Antibody Fv variants against a KTSC domain-containing protein from Comamonadaceae

Target sequence: MPKTYAAPQDFSEEEYVAIPMTPVESNQVAAVGYDAARRTLSVTFTRGTGAIYQYPNCDAKLHADFMAAESKGKYFGAHVKALPFKKFKAPVAA

Starting Fv, with heavy chain (HC) and light chain (LC) each numbered sequentially: VH: EVQLVQSGAEVKKPGASVKVSCKASGYTLTDDNMHWVRQAPGQGLEWIGYIYPGNGRTTYRRKFQGRVTMTADTSTSTVYMELSSLRSEDTAVYYCARENNDIYTDGVFGYWGQGTLVTVSS VL: DVQVTQSPSSLSASVGDRVTITCRSSQSLSDDFLPNGLSWYLHKPGKAPQLLIFEASNRASGVPDRFSGSGSGTDFTLTISSLQPEDFATYYCQQDLKLPWTFGQGTKVEIK

Folding the sequences together gives this model.
Amino acid sequence: MPKTYAAPQDFSEEEYVAIPMTPVESNQVAAVGYDAARRTLSVTFTRGTGAIYQYPNCDAKLHADFMAAESKGKYFGAHVKALPFKKFKAPVAA
Amino acid sequence: EVQLVQSGAEVKKPGASVKVSCKASGYTLTDDNMHWVRQAPGQGLEWIGYIYPGNGRTTYRRKFQGRVTMTADTSTSTVYMELSSLRSEDTAVYYCARENNDIYTDGVFGYWGQGTLVTVSS
Amino acid sequence: DVQVTQSPSSLSASVGDRVTITCRSSQSLSDDFLPNGLSWYLHKPGKAPQLLIFEASNRASGVPDRFSGSGSGTDFTLTISSLQPEDFATYYCQQDLKLPWTFGQGTKVEIK
């Protein structure tokens, strides 16, 4: 689908269930996490507000390949970007 | 309809401080970062820094570090930028600009305030 | 810092002319995630800057078809296919590869 500037993805109204995140070295990807029981990939980015993107129906191979990729940004763009997701606000650091 | 409305023009003497406000409407202030950009007479646009209003996190361009402070008041949907120890070269129009919280357009400024002229003269 | 440099600094043109402005980046903007992280803005005195193009070639909502962007890597171009009276302004490119975000020095387009 073509991306439009004026209509950002809405935040999910669902309860946020945290997934432990591992920081990564990337210009664009800040951290990646994976919950094998829920088959859910979790990604945060270095820019924006720190919103958390959770991608259901991701298998452990996708996560392993993502973490092994030479470029996390390229891997995300090629394999993750088009997948369905739910968007959550970053927890407020107190 | 997203709108960013800034406070009015200011005239200041060297060494003083100025605090410019940017009131947001048409979206929830904590959805996006708010950036500040300025333009001195005869010069181009210069990025100053940003604040995330949800938690107050700021990032400032190095040349302004120590002189700029950004704050947010979510109850009034307003962001502030304060610049201290003013010099004549700080004379400029100051803009707030909303960064869209979409990972496909972040770093892109689609909504800008009308600008606030700050004049620093003796 | 990533620097972007525009050419020319100014130009004069007539209504109906094709206008081309270039922007060169000190580093490739073909990033992994959002290739060609370059935007173009129009700025008139007394008004807020207006986004024209993002990701090098995507027109922002409401921007007329006569505005187009192209390029990749380090070299980018904004084209106005048929200049209109409302298009006299200063145009800026901006990179969003890496903080601090930086703008070109501007290109002033004057209508003869």

Every structure and binding outcome described here is computed rather than measured.

1. The predicted interface after HC Y104P/LC D32A is plausibly less stable than that of the start, which remains the working design. Originally, HC Y104 lies against target K81 and hydrogen-bonds to its backbone, while LC D32 rests on target G73 and K74. The variant cannot be placed reliably. Proline lacks the tyrosine hydroxyl and may distort CDR-H3, and alanine offers less surface, so either could be responsible.

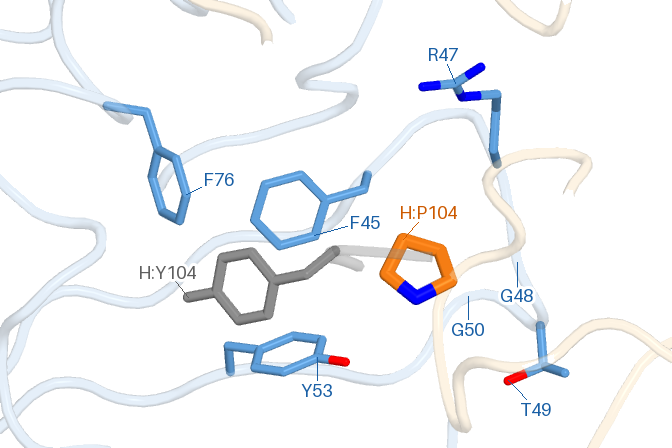
HC Y104P overlaid on the earlier pose near target F45, R47, Y53 and F76, with the old side chain gray, the new one orange and target residues blue. These views use one predicted model apiece and draw its polar contacts as dashes; the text goes by what most predictions agree on, which may be fewer bonds.

2. Computed scoring places HC D106N/LC D32E below the working design, which is kept. HC D106 forms a salt bridge with target R47, and asparagine removes its charge. Glutamate keeps the charge at LC 32 but adds length beside target G73 and K74. No dependable pose emerges, and the two effects cannot be separated.

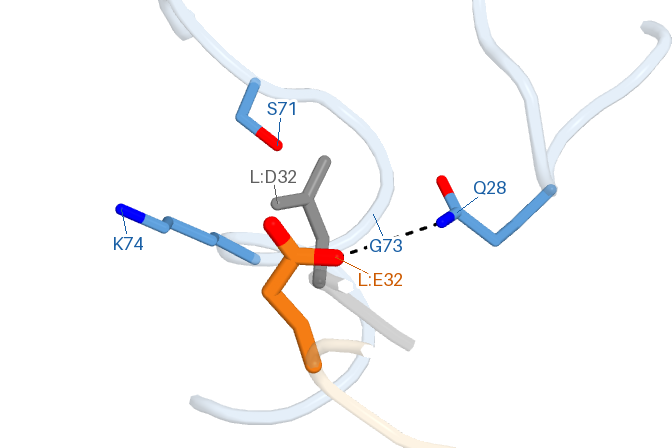
LC D32E with target Q28, S71, G73 and K74.

3. The LC D31Y/D32Q form is predicted to grip the target less tightly and is set aside. LC D31 only grazes target Q28, while LC D32 sits against the helix bearing target G73 and K74. The variant's position is uncertain. Removing two negative charges near a lysine, or adding bulk to CDR-L1, may be unfavorable.

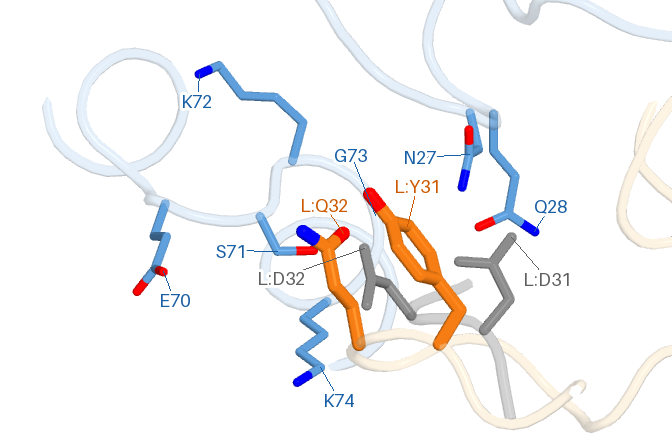
LC D31Y/D32Q overlaid on the earlier pose near target N27, Q28 and E70 to K74.

4. With HC T105Y/LC L34N, the modelled complex seems just as tightly bound, and the working design stands. HC T105 packs against target Y5, whereas the larger tyrosine merely brushes target A6. LC 34 stays peripheral with either side chain. HC N101 shifts a backbone hydrogen bond from target K87 to Y53, and HC Y104 gains contact with target F76, so gains and losses may cancel.

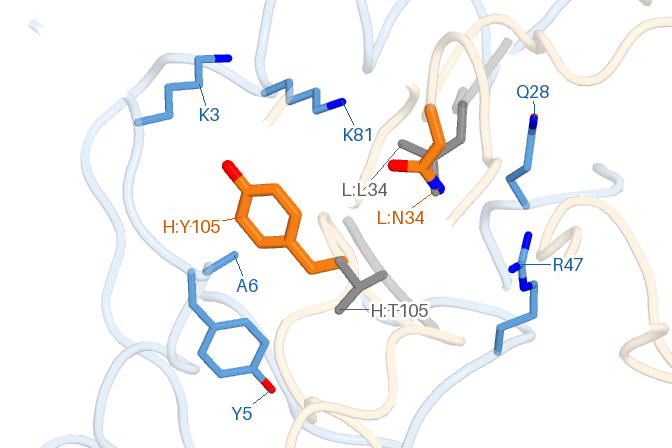
HC T105Y/LC L34N with target Y5, A6, Q28, R47 and K81.

5. The HC T30Q/N101L variant is expected to bind worse and is dropped. HC T30 hydrogen-bonds to target K89, and HC N101 bonds to target T49 and makes a backbone hydrogen bond with target K87. Leucine has no polar side-chain group, and glutamine may reach too far, but without a trustworthy pose the cause remains open.

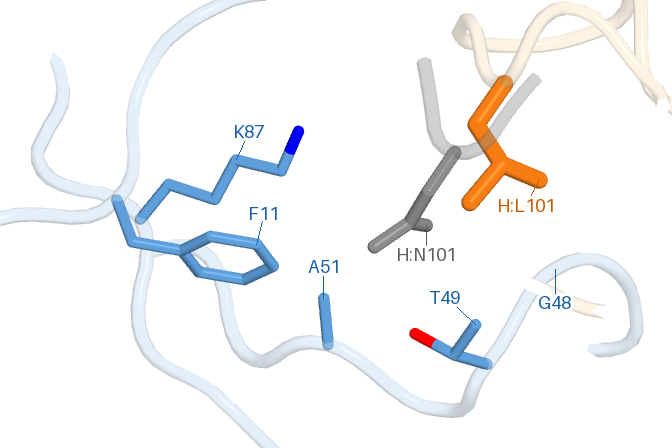
HC N101L overlaid on the earlier pose near target F11, G48, T49, A51 and K87.

6. The computed interface after HC D32S/N33H is plausibly less stable, so neither mutation is kept. Both original CDR-H1 residues lightly touch target T49, and HC N33 also skims target G48. Such marginal contacts do not explain why the variant lacks a well-defined pose. An effect on loop shape is possible.

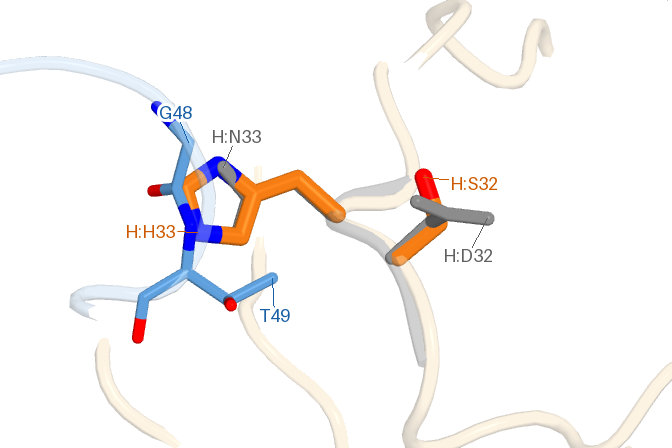
HC D32S/N33H overlaid on the earlier pose near target G48 and T49.

7. The prediction for HC N33S/I103W places it below the working design, which is retained. HC N33 makes little contact, but HC I103 nestles among target F45, Y53 and F76. This aromatic cluster suits a compact hydrophobic side chain, and tryptophan may be too large for it. The variant has no reliable placement, however, and the serine may also contribute.

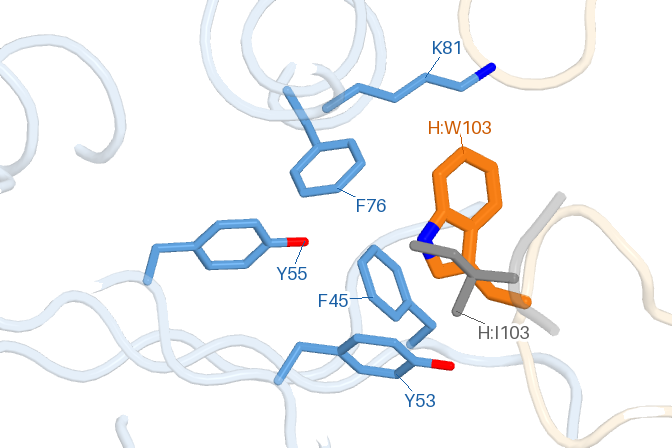
HC I103W with target F45, Y53, Y55, F76 and K81.

8. The HC G54Y/LC A60F form is predicted to grip the target more tightly and becomes the working design. In CDR-H2, HC G54 scarcely reaches target V92, whereas tyrosine lies against target K89 and V92 and hydrogen-bonds to the backbone of target A90. A ring with a polar tip plausibly suits this loop, which offers both aliphatic surface and backbone partners. LC 60 makes no steady contact before or after, although an indirect contribution cannot be excluded. Elsewhere, LC D32 gains a salt bridge with target K74, and LC W101 leaves target R47.

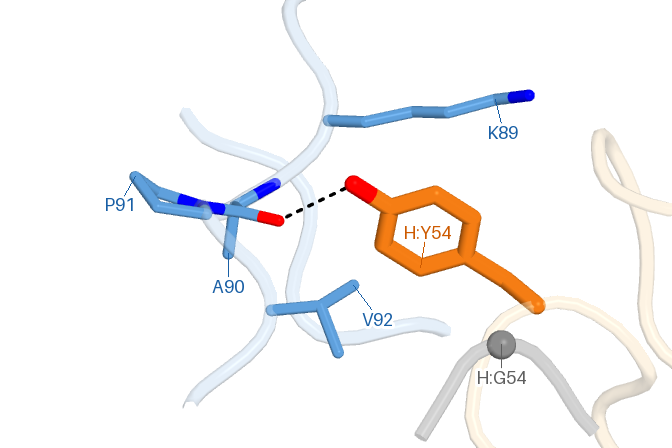
HC G54Y with target K89, A90, P91 and V92.

9. With HC D102S/LC D96P, the predicted complex seems as tightly bound as before, and the pair is not adopted. HC 102 trades packing against target P8 for a glancing contact with target Y53. LC 96 keeps its backbone hydrogen bond to target R47, which may explain why proline is tolerated. The salt bridge between LC D32 and target K74 disappears without evident net cost.

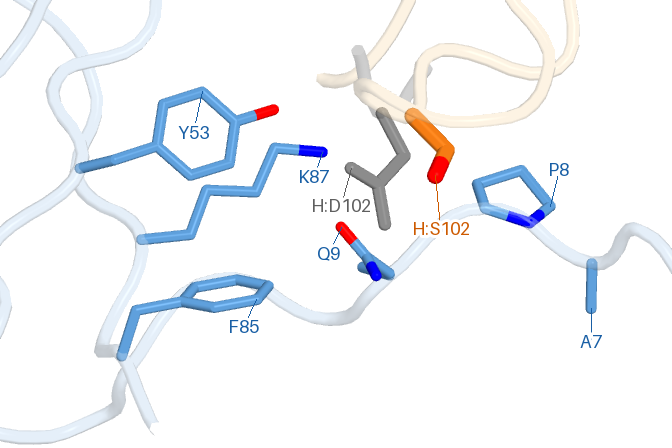
HC D102S with target A7, P8, Q9, Y53, F85 and K87.

10. The HC D106G/LC L34G variant is expected to bind about equally, leaving the working design unchanged. HC 106 loses its packing and salt bridge with target R47, and LC 34 loses a faint contact with the same arginine. LC D32 exchanges its salt bridge to target K74 for a hydrogen bond to target S71 and packing against G73, while LC F33 reaches target V29. These gains may compensate, or the salt bridges may contribute little.

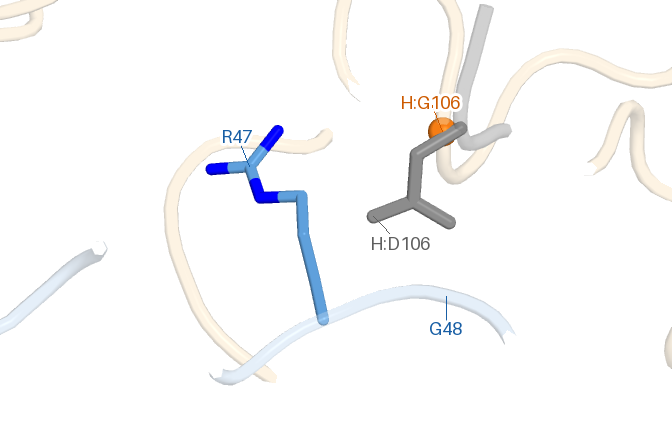
HC D106G with target R47 and G48.

11. The modelled interface after HC Y52L/N100F is plausibly less stable, and the pair is discarded. Leucine at HC 52 still meets target T49, but phenylalanine at HC 100 loses most of the asparagine's contact with target P8. The adjacent HC N101 loses its hydrogen bonds to target T49 and K87, suggesting that CDR-H3 shifts. LC W101 regains target R47, apparently without making up the difference.

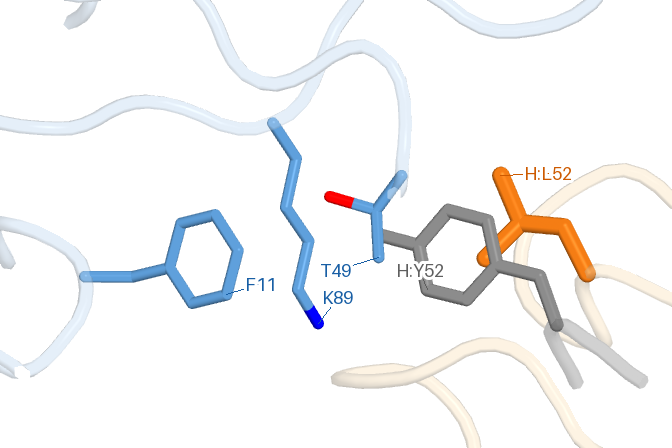
HC Y52L with target F11, T49 and K89.

12. Computed scoring puts HC D31F/Y50W far below the working design, which stays. HC D31 rests against target F11 and forms a salt bridge with target K89, while HC Y50 only skirts target G48. Phenylalanine cannot supply that charge pairing, and tryptophan may crowd its neighbors. No credible pose is available to distinguish these explanations.

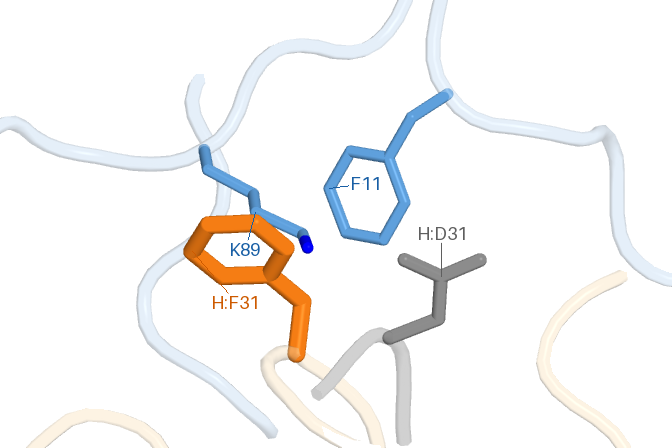
HC D31F overlaid on the earlier pose near target F11 and K89.

13. The HC Y52T/Y54L form is predicted to hold the target less tightly and is not carried forward. Threonine at HC 52 preserves contact with target T49. Leucine at HC 54 keeps target V92 but loses the packing against target K89 and the hydrogen bond to the A90 backbone. LC N58 and W101 gain contacts with target Y5 and R47, respectively. Hydrophobic contact alone may be insufficient at HC 54, though the loss of either tyrosine could matter.

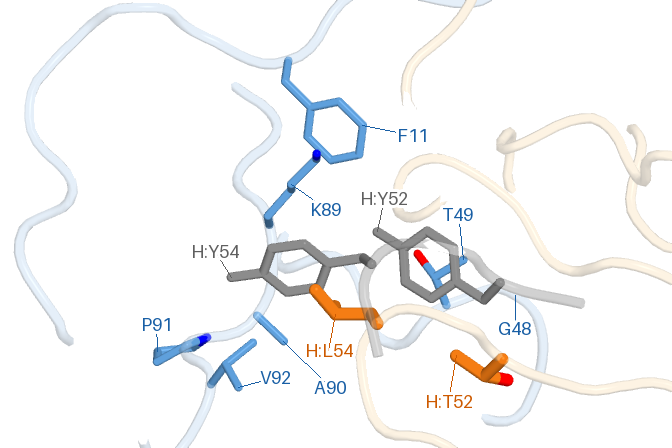
HC Y52T/Y54L with target F11, G48, T49 and K89 to V92.

14. With HC D31W, the computed complex seems far more loosely bound, so the aspartate is kept. The variant cannot be positioned with confidence. Here a single mutation suffices for a large loss, echoing design 12. An aromatic side chain might appear a good partner for target F11, but the site probably needs a small acidic residue that pairs with target K89.

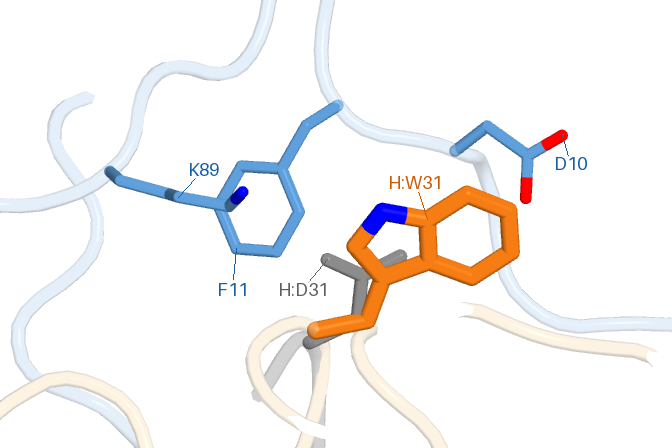
HC D31W with target D10, F11 and K89.

15. The HC D102M variant is expected to bind better and becomes the working design. The aspartate contacts target P8, whereas methionine lies along target Y5 and A6. Since serine brought no gain within design 9, the benefit may come from a longer nonpolar side chain more than from charge removal. The rest of CDR-H3 also adjusts. HC N101 leaves target T49 to pack against P8 and hydrogen-bond to the Q9 backbone, while HC Y104 stops packing against target K81 and bonds to the backbone of target N27.

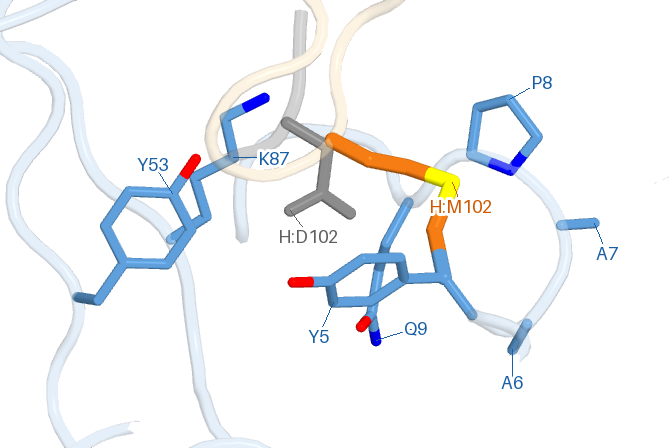
HC D102M with target Y5 to Q9, Y53 and K87.

16. The predicted interface after HC T30L/LC L34Y is plausibly much less stable, and both mutations are rejected. Leucine at HC 30 loses the threonine's hydrogen bond to target K89, while tyrosine at LC 34 turns a faint contact with target R47 into close packing. HC N101 loses target P8 and its backbone bond with K87, and HC I103 loses target F76, although HC Y104 gains target F76 and K81. Either the missing polar contact or the added bulk may unseat CDR-H3.

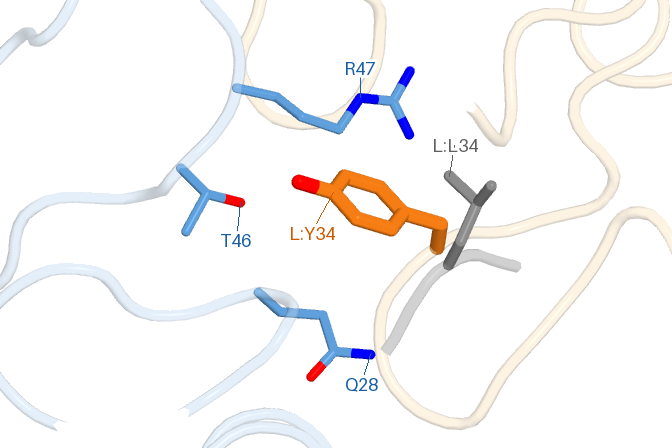
LC L34Y with target Q28, T46 and R47.

17. Computed scoring places HC N101S/LC F33L above the working design, which it replaces. Serine at HC 101 gives up the hydrogen bonds to target Q9 and K87 and only brushes P8 and K87. Leucine at LC 33 keeps target Q28, F45 and F76 but not G73, and HC Y104 loses its bond to target N27. The gains lie elsewhere: HC I103 reaches target F85, and LC R59 forms backbone-to-backbone hydrogen bonds with target K3 and Y5. The smaller side chains may let the partners settle together, but neither mutation can be credited alone.

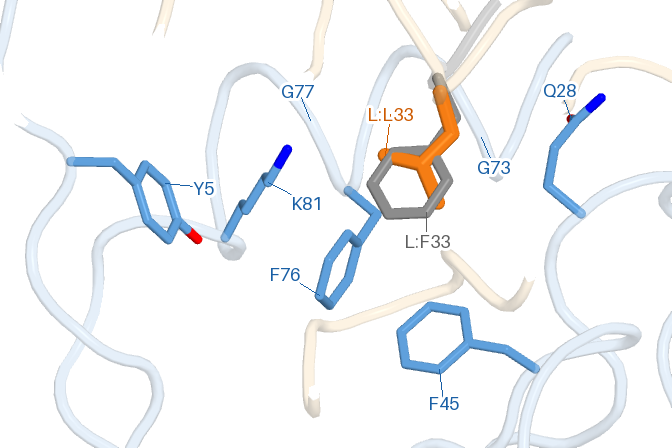
LC F33L with target Q28, F45, G73, F76 and G77.

18. The HC Y52S form is predicted to grip the target less tightly, and the tyrosine is retained. HC Y52 leans on target T49, whereas serine makes no lasting contact, probably because it is too small. New packing between HC Y54 and target A90 appears not to compensate.

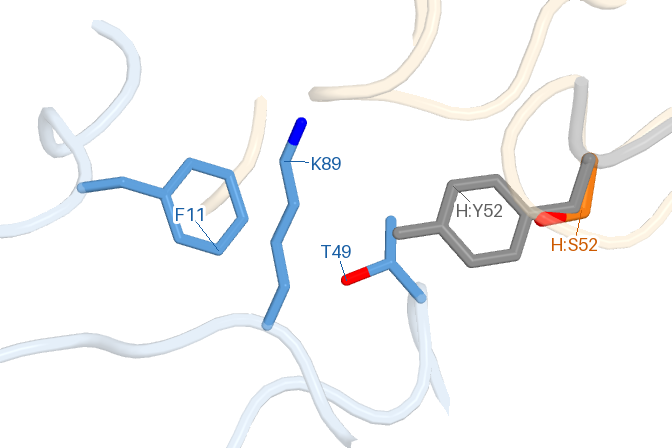
HC Y52S with target F11, T49 and K89.

The best overall is design 17, which carries HC G54Y/N101S/D102M and LC F33L/A60F. It is predicted to bind far better than the start, and its interface is modelled with confidence.

Final sequence: VH: EVQLVQSGAEVKKPGASVKVSCKASGYTLTDDNMHWVRQAPGQGLEWIGYIYPYNGRTTYRRKFQGRVTMTADTSTSTVYMELSSLRSEDTAVYYCARENSMIYTDGVFGYWGQGTLVTVSS VL: DVQVTQSPSSLSASVGDRVTITCRSSQSLSDDLLPNGLSWYLHKPGKAPQLLIFEASNRFSGVPDRFSGSGSGTDFTLTISSLQPEDFATYYCQQDLKLPWTFGQGTKVEIK

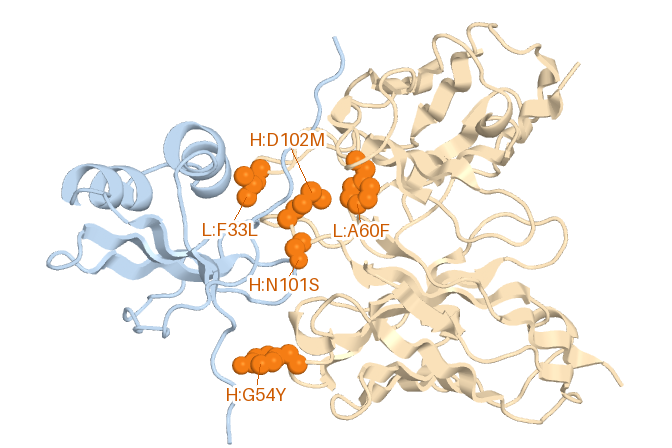
The whole final complex, with the target pale blue, the binder pale orange and side chains that differ from the start as orange spheres.

The predictions favor a binder that covers the target's aromatic cluster with moderately sized hydrophobic side chains. HC I103 contacts target F45, Y53, F76 and F85, and LC L33 contacts target Q28, F45 and F76, with the ring of HC Y104 alongside on target Q28, F45 and R47. Methionine is preferred to aspartate at HC 102, although its direct contacts are not prominent in the final model, and a small serine is accommodated at HC 101.

Around target K89, the favored arrangement is a hydrogen-bonding threonine at HC 30, an aspartate at HC 31 and a tyrosine at HC 54, with HC Y52 covering target T49 nearby. The light chain holds the target's N-terminal segment through packing by LC F54 and N58 and hydrogen bonds from LC R59. HC D106 and LC D96 pair with target R47, but each was replaced without net predicted loss in an earlier double mutant.

The predictions argue most clearly against large aromatics at HC 31 and serine at HC 52. Paired mutations also suggest, less conclusively, avoiding tryptophan at HC 103, proline at HC 104 and replacement of HC T30, HC N33 or LC D32.